Biochemist: An exposed methionine, just past a run of aspartates, marks this site on an FHA domain-containing protein from Porphyromonas. The target sequence is: MAKYIVCPYCKKRVELGLIRAAMDKKGHVEMPCPGCKRRLAFSLPSAQGKALEKTKTEKGAELSSQEVLAELRVVENIFGYAAVYPLFEGLNRVGRYNDKHTDLEVAIRSSDPSMDRNHTLITVTLTPEGTEAIIMDDDSMTGTFVNTRELDPGERYTLVSGDVITLGATSIIYYQK

The starting antibody Fv is: VH: EVQLVESGGGLVKPGGSLKLSCTASGFTISPFKMSWVRQTPEKRLEWVAFISYYGKRKYYPDTVKGRFTISRDNAENTLYLQMSSLKSEDTAIYYCARQKPGLLAYWGLGTTLTVSS VL: DIQMTQSPSSLSASLGGRVTITCKASQDIANRLAWYQHKPGKGPRLLIHYGSILHPGIPSRFSGSGSGRDYSFSISNLEPEDVATYYCLQSLGGLSFGAGTKLELK

Here is the predicted structure of the unmutated complex.
Amino acid sequence: MAKYIVCPYCKKRVELGLIRAAMDKKGHVEMPCPGCKRRLAFSLPSAQGKALEKTKTEKGAELSSQEVLAELRVVENIFGYAAVYPLFEGLNRVGRYNDKHTDLEVAIRSSDPSMDRNHTLITVTLTPEGTEAIIMDDDSMTGTFVNTRELDPGERYTLVSGDVITLGATSIIYYQK
Amino acid sequence: EVQLVESGGGLVKPGGSLKLSCTASGFTISPFKMSWVRQTPEKRLEWVAFISYYGKRKYYPDTVKGRFTISRDNAENTLYLQMSSLKSEDTAIYYCARQKPGLLAYWGLGTTLTVSS
Amino acid sequence: DIQMTQSPSSLSASLGGRVTITCKASQDIANRLAWYQHKPGKGPRLLIHYGSILHPGIPSRFSGSGSGRDYSFSISNLEPEDVATYYCLQSLGGLSFGAGTKLELK
């Protein structure tokens, strides 16, 4: 399961894949934040994930990493290929990818015109009973469906692993680790 | 018993403005997405505005974008269409409709706008 | 912009007969297609949604079929009340109506 770091300035999530792509042979990383464009500069120690939780940028801002707690598995259709998107603790804003829209935790690569850029919200929380994921429609044009039922305005629905979420014409399977 | 009643239509000169209203009775509009659709003299149906449950999303076709504004007052159970810079091609019968899910399942009776000199 | 081409523009048919109306979309609309009946002085009435699903309260003599870009609508056992104009509507991207088909009885 992939981990990510949180930008200390804008809180945008930066996947470890992007960080590894920007890393030099000495383990130093220098890259613009994909959200706020501020310069991130730091060195990675030998172990990924836990080491990042104690790493600071050259200007002293703390970096953090978060565990992947669940994932969204997009079903292939005429608008896009099958793909897997991680879900992390906290708010995950879900919608259709746009190269000028950077506020999503889950930006689904699809040409589905019935999926909004900001379509649905999934909040993931660790509780004493385990991982809980709550989905709620983000006032979308076409609505958020779980197992063929459209969520009501303001309805907070607790996802179960294997639930099928439909956004526009695109089906997405929720999997919990 | 469930009704959508449009009002506010009339005769307006080109370049003028007009505000249409749509009042619901027998149900509340708050849990419904709402749209305005017009029927031209040529009997074509054209969608002209959409508003989401809370009004966070508003969508318009290019033909009216920038000239028409949809709004809702859930407390007054009323949908509005503010029209400005009116053109002769805006002459039509205007219907409001409630939408769920992505369907215009229930429509009003319409109100007529005529744009003429 | 998704365009809908509806044909024919008008039809004349006998009581008890069957008619078929078609709509073609400018792109695949993934069954986001509805059919409406419109009579003067009334708002349009939803008949079929998602290409083929009959709306509650609509008689089974109305039917819809198709996929992708190509959709058909049929009325069997025509009755006098079926005199109306019929429209298709796509709802995949924005909302676009076909030009309409006026149905008359012979």

Structural biologist: Every structure and outcome here is computed by prediction, with no binding measured. Numbering is sequential along each chain. HC and LC mark the binder's heavy and light chains, and unprefixed residues are the target's. Each trial modifies the incumbent, the best design so far.

Biochemist: Tighter or looser binding after HC Pro31 to Ile and HC Ser52 to Asp?

Structural biologist: The proline rests on Pro153, and the serine hydrogen bonds to Asp139. Far looser, the prediction says, with no reliable pose. A carboxylate facing Asp139 plausibly repels it, though either mutation could be responsible.

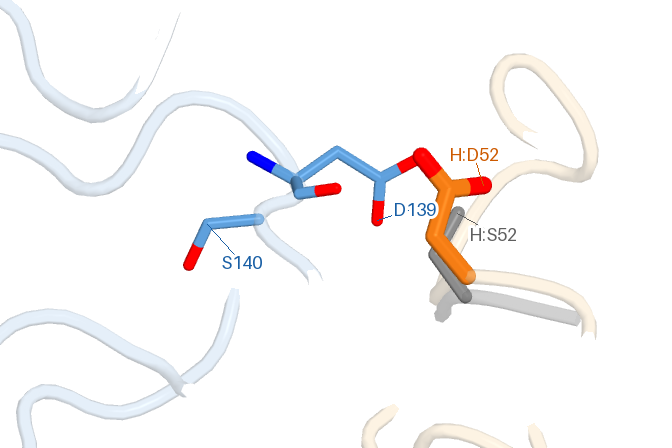
HC Ser52 to Asp near Asp139 and Ser140, laid onto the incumbent's pose, with the old side chain gray, the new orange and target residues blue. Only one of the repeated predictions is pictured each time, with dashes for its possible hydrogen bonds; only those that persist from model to model count as bonds in the text.

Biochemist: Evaluate HC Ser52 to Met with LC Gly93 to Arg.

Structural biologist: The serine bonds to Asp139, while the glycine grazes Pro113. Predicted affinity decreases sharply, and the binder cannot be placed with confidence. Methionine lacks the hydroxyl, and either larger side chain may crowd the interface.

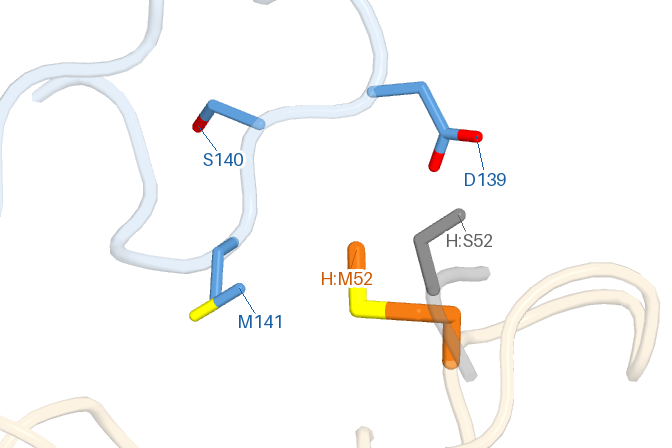
HC Ser52 to Met beside Asp139, Ser140 and Met141.

Biochemist: Does binding get worse or better with HC Ser52 to Pro and HC Tyr54 to Pro?

Structural biologist: Both hold Asp139, the tyrosine through its backbone, and the tyrosine also reaches Pro153 and Gly154. Much worse, most likely: no dependable pose is predicted. Proline has no backbone NH to donate and may distort CDR-H2.

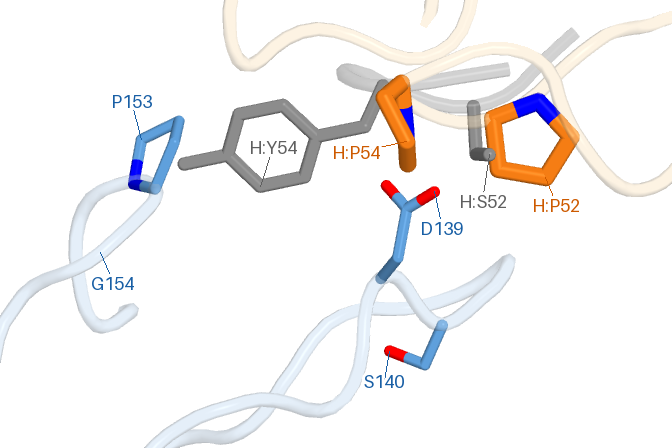
HC Ser52 and HC Tyr54 to Pro, laid onto the incumbent's pose near Asp139, Pro153 and Gly154.

Biochemist: Tighter or looser with HC Ser52 to Asp and HC Tyr53 to Arg?

Structural biologist: Both bond to Asp139, and the tyrosine also bonds to Glu150 and lies against Pro153. Much looser in the model, without a trustworthy pose. Arginine might suit this acidic surface, but any benefit could be swamped by the neighboring aspartate.

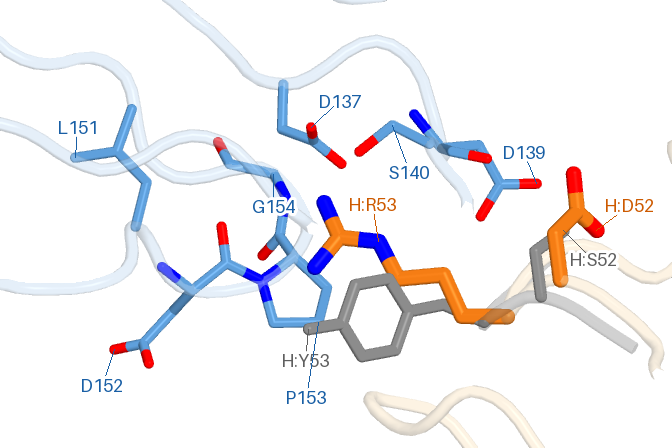
HC Ser52 to Asp and HC Tyr53 to Arg, overlaid on the incumbent's pose near Asp139 and Pro153.

Biochemist: What do HC Tyr54 to Gln and LC Arg32 to Met do to affinity?

Structural biologist: The tyrosine spans Asp139, Pro153 and Gly154. The arginine hydrogen bonds to Gly168's backbone and touches Ala169. Computed affinity decreases. Glutamine keeps only Asp139, and HC Tyr53 loses its Glu150 bond. Methionine packs on Gly168 and Ala169 but cannot donate a bond, so lost polar contacts probably matter.

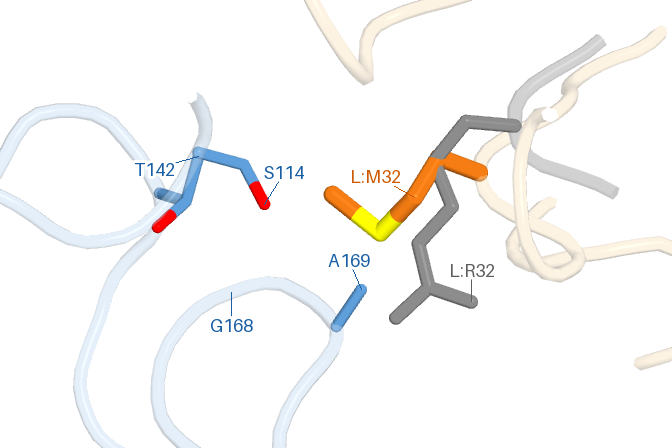
LC Arg32 to Met beside Gly168 and Ala169.

Biochemist: Worse or better with HC Phe50 to Trp and HC Ser52 to Gly?

Structural biologist: The phenylalanine packs against Met141, and the serine against Asp139. Worse, by prediction. Tryptophan adds Ser140, but glycine hardly reaches Asp139. HC Tyr54 and HC Lys56 lose their backbone bonds to Asp139, and the lysine loses its Asp138 salt bridge. The serine may organize this whole loop, although the bigger ring could also displace it.

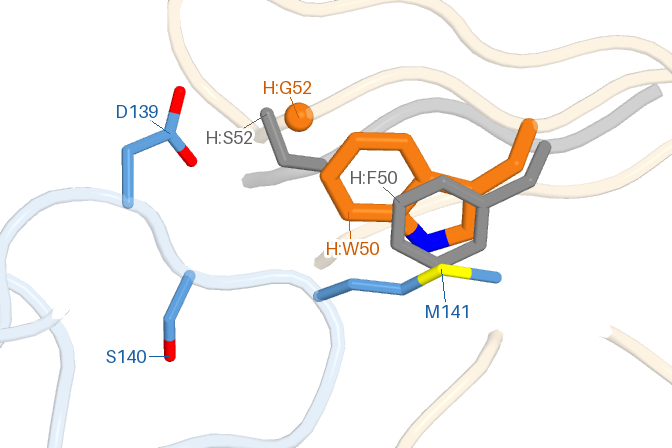
HC Phe50 to Trp and HC Ser52 to Gly near Asp139, Ser140 and Met141.

Biochemist: Tighter or looser after HC Tyr54 to Lys, HC Lys58 to Ile and HC Gly102 to Met?

Structural biologist: Only the tyrosine has steady contacts, with Asp139, Pro153 and Gly154. Tighter, as modelled, so all three enter the incumbent. Lysine keeps just Asp139, isoleucine makes no steady contact, and methionine packs against Met141 and Thr142. HC Lys100 gains a salt bridge to Glu150, and HC Arg57 touches Ser140. Filling space beside CDR-H3 may help, but no mutation is isolated.

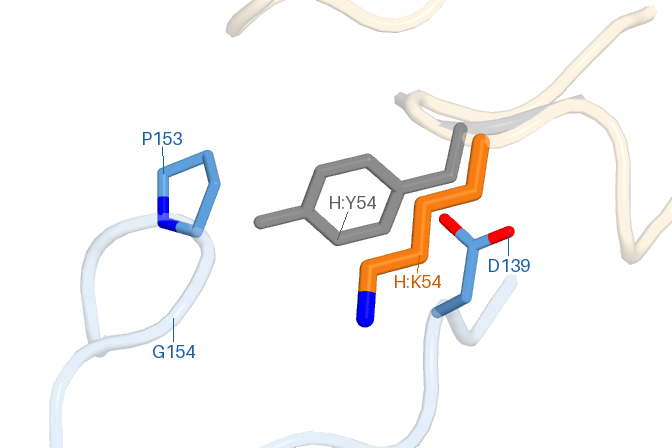
HC Tyr54 to Lys near Asp139, Pro153 and Gly154.

Biochemist: Evaluate HC Ser52 to Arg, LC Asp28 to Asn and LC Leu92 to Gly.

Structural biologist: The serine holds Asp139, and the aspartate touches Ile78. The leucine packs against Phe79 and Pro113 and bonds backbone to backbone with Ser114. Expected affinity falls steeply, leaving no credible pose. Arginine may be too large despite its complementary charge, and glycine removes a hydrophobic contact.

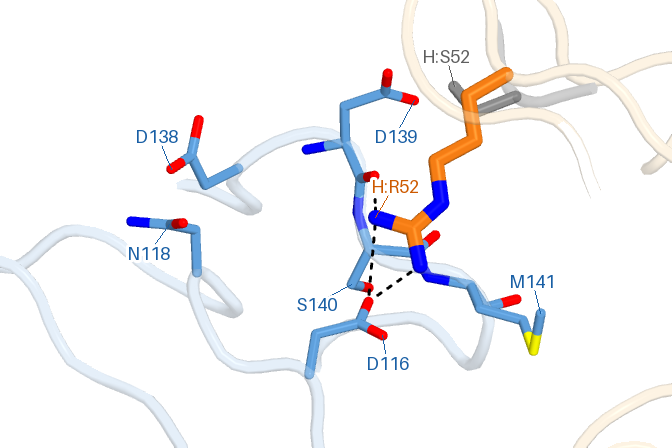
HC Ser52 to Arg near Asp138, Asp139 and Met141.

Biochemist: Worse or better with HC Pro31 to Leu, LC Arg32 to Tyr and LC Leu92 to Tyr?

Structural biologist: The proline now only brushes Pro153. The arginine holds Gly168, and the leucine lies against Phe79 and Pro113. Far worse, the model suggests, and the pose is uncertain. The new rings may not fit along this edge of the site.

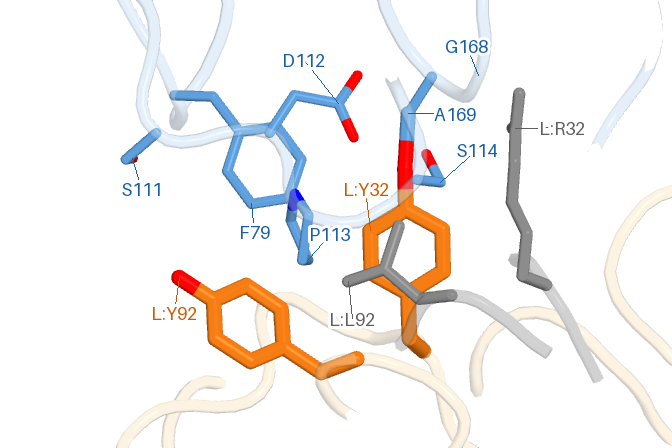
LC Arg32 and LC Leu92 to Tyr near Phe79, Pro113 and Gly168.

Biochemist: Tighter or looser after HC Lys54 to Tyr and LC Arg32 to Lys?

Structural biologist: The lysine contacts Asp139, and the arginine Gly168 and Ala169. Neither, really, in the prediction, so the incumbent stays. Tyrosine regains Pro153 and Gly154, and the new lysine preserves both of arginine's contacts. A long, positively charged donor seems sufficient at LC 32.

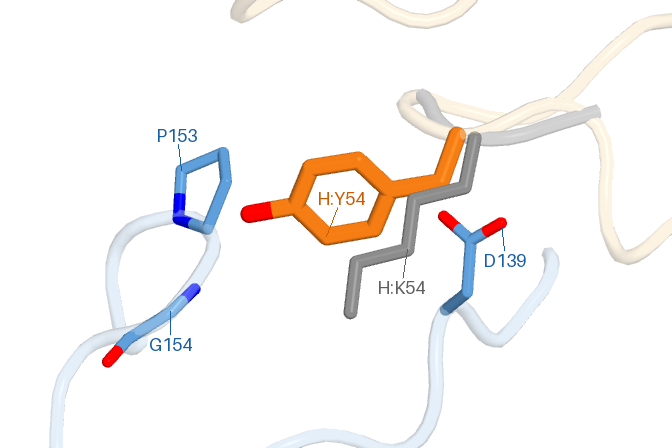
HC Lys54 to Tyr near Asp139, Pro153 and Gly154.

Biochemist: How does affinity respond to HC Gly55 to Pro and LC Arg32 to Ile?

Structural biologist: The glycine skims Asp139, and the arginine bonds to Gly168. Predicted affinity decreases. Proline also skims Asp139, while isoleucine loses the bond and scarcely meets Ala169. HC Met102 shifts from Met141 to Gly168, HC Ser52 packs less on Asp139, and HC Lys100 releases Glu150. The missing donor or a stiffer loop could explain it.

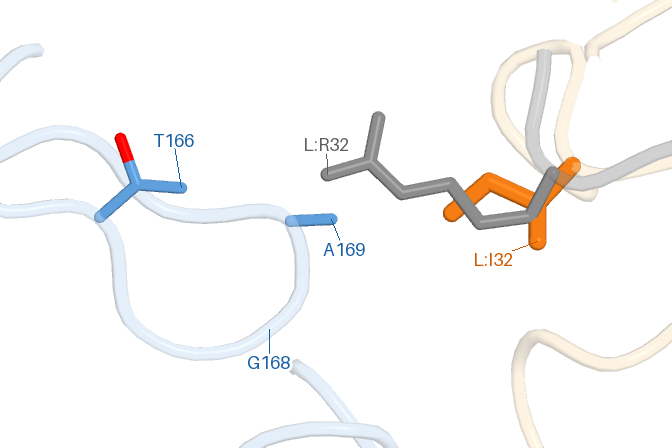
LC Arg32 to Ile near Thr166, Gly168 and Ala169.

Biochemist: Worse or better with HC Pro31 to Leu and HC Gly55 to Lys?

Structural biologist: They lightly touch Pro153 and Asp139, respectively. Most likely neither, by prediction, and the incumbent stands. Leucine remains peripheral. The new lysine's backbone bonds to Asp139 and HC Lys33 bonds to Ser140, but HC Ser52 and HC Arg57 lose some packing. Leucine's tolerance here points toward the LC tyrosines as its earlier trial's problem.

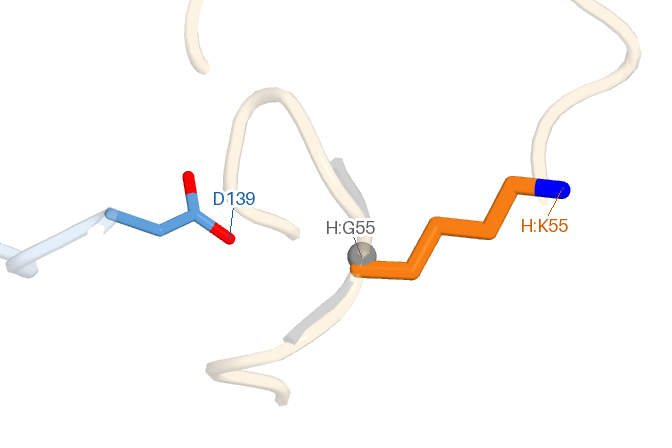
HC Gly55 to Lys beside Asp139.

Biochemist: Tighter or looser after HC Tyr59 to Met, LC Arg32 to Thr and LC Leu92 to Val?

Structural biologist: The tyrosine bonds to Asp116 and packs against Met141, the arginine holds Gly168, and the leucine covers Phe79 and Pro113. Far looser, as computed, with no convincing pose. Methionine has no hydroxyl, and the other replacements are shorter, so several anchors probably weaken together.

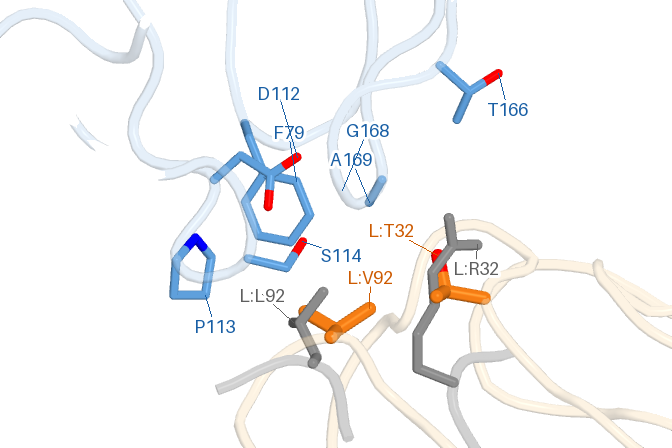
LC Arg32 to Thr and LC Leu92 to Val near Phe79, Pro113 and Gly168.

Biochemist: Evaluate HC Lys54 to Tyr with HC Met102 to Tyr.

Structural biologist: The lysine contacts Asp139, and the methionine Met141 and Thr142. Predicted affinity increases, and both carry forward. HC Tyr54 keeps the lysine's contacts. HC Tyr102 packs against Ser114, Thr142 and Gly168 and bonds to Gly168's backbone. HC Lys33 gains a Ser140 bond, though salt bridges from HC Arg57 to Asp116 and HC Lys100 to Glu150 go. Restoring HC Tyr54 made little difference in its earlier pairing, so HC Tyr102, offering both ring and donor, is the likelier contributor.

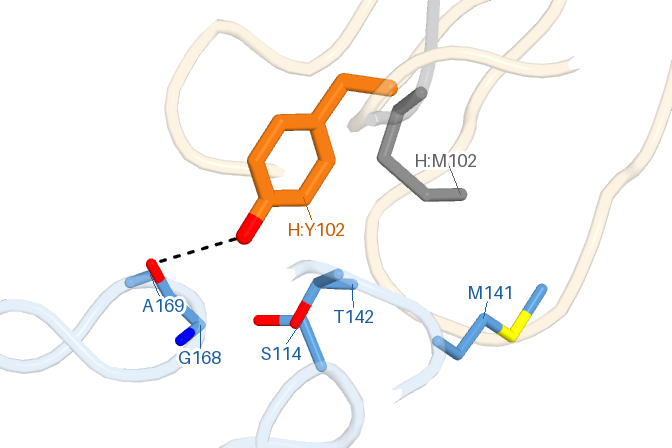
HC Met102 to Tyr among Ser114, Thr142 and Gly168.

Biochemist: Worse or better with HC Lys33 to Arg and LC Ala30 to Val?

Structural biologist: The lysine bonds to the Ser140 and Met141 backbones, packs on Met141 and pairs with Glu150. The alanine just brushes Ala169. Better, the model predicts, and both join the incumbent. Arginine retains all those contacts, while valine packs against Ile78 and Phe79. Covering that hydrophobic patch is a plausible reason, though arginine may contribute too.

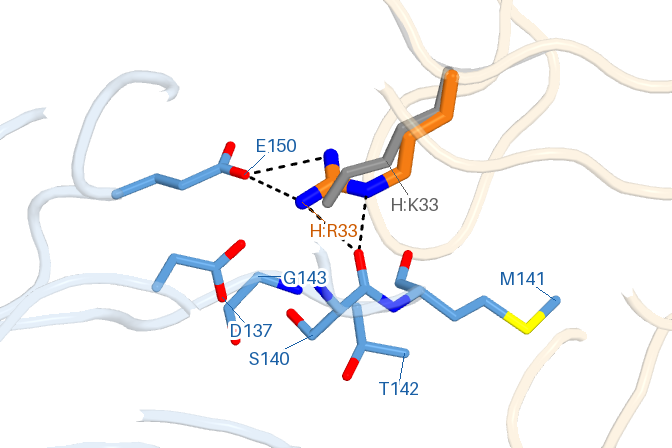
HC Lys33 to Arg near Ser140, Met141 and Glu150.

Biochemist: Tighter or looser after HC Phe50 to Leu, HC Gly55 to Ser and LC Arg32 to Leu?

Structural biologist: The phenylalanine meets Met141, the glycine's backbone now bonds to Asp139, and the arginine holds Gly168. Much looser, by prediction. HC Leu50 still touches Met141, joined by HC Arg57, but serine loses the Asp139 bond, LC Leu32 has no stable contact, and HC Tyr102 leaves Ser114. Losing hydrogen bonds on both chains probably compounds the cost.

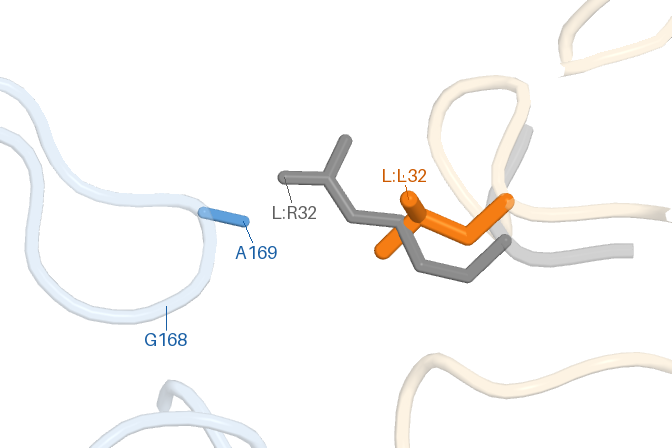
LC Arg32 to Leu near Gly168 and Ala169.

Biochemist: Evaluate HC Gln99 to Ala, HC Tyr102 to Leu and LC Arg32 to Phe.

Structural biologist: The glutamine grazes Met141. The tyrosine, lying on Ser114 and Thr142, bonds to Gly168, as does the arginine. Modelled affinity decreases. Alanine loses touch, leucine packs only on Met141, and phenylalanine rests on Gly168 and Ala169. HC Arg33 and HC Arg57 gain salt bridges to Asp137 and Asp116, apparently too little to offset losing both Gly168 bonds.

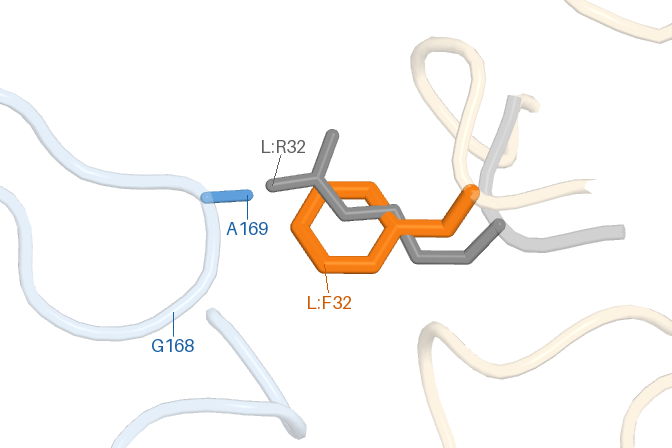
LC Arg32 to Phe beside Gly168 and Ala169.

Biochemist: Which design is best overall?

Structural biologist: The one with HC Lys33 to Arg, HC Lys58 to Ile, HC Gly102 to Tyr and LC Ala30 to Val, with HC Tyr54 restored. It has a confident pose and is predicted to bind far better than the start: VH: EVQLVESGGGLVKPGGSLKLSCTASGFTISPFRMSWVRQTPEKRLEWVAFISYYGKRIYYPDTVKGRFTISRDNAENTLYLQMSSLKSEDTAIYYCARQKPYLLAYWGLGTTLTVSS VL: DIQMTQSPSSLSASLGGRVTITCKASQDIVNRLAWYQHKPGKGPRLLIHYGSILHPGIPSRFSGSGSGRDYSFSISNLEPEDVATYYCLQSLGGLSFGAGTKLELK

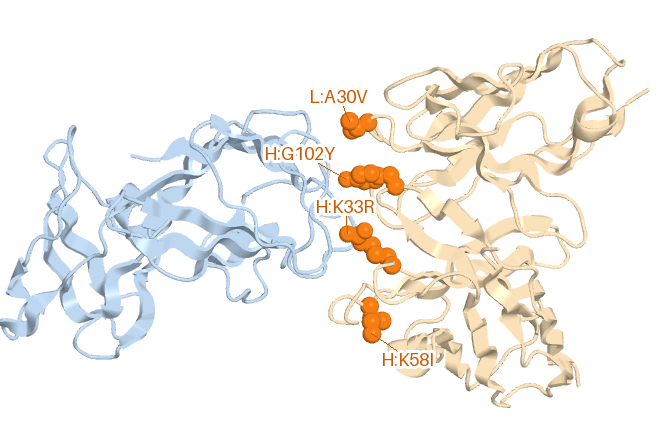
The final complex, with the target pale blue, the binder pale orange and side chains differing from the start as orange spheres.

Biochemist: What does this target want from a binder?

Structural biologist: The predictions favor a small hydroxyl at HC 52, with the CDR-H2 backbone cradling Asp139. Positive side chains meet the nearby acids: HC Lys56 and HC Arg57 at Asp138, and HC Arg33 at Glu150. Aromatic HC Phe50 and HC Tyr59 pack on Met141, and HC Tyr53 spans Glu150 and Pro153. Gly168's backbone favors donors, namely tyrosine at HC 102 and arginine or lysine at LC 32. Aliphatic LC Val30 and LC Leu92 cover Ile78, Phe79 and Pro113.

The predictions disfavor replacing HC Ser52 or LC Leu92, adding prolines to CDR-H2, and putting uncharged residues at LC 32. Since mutations always come in groups here, each preference remains an inference.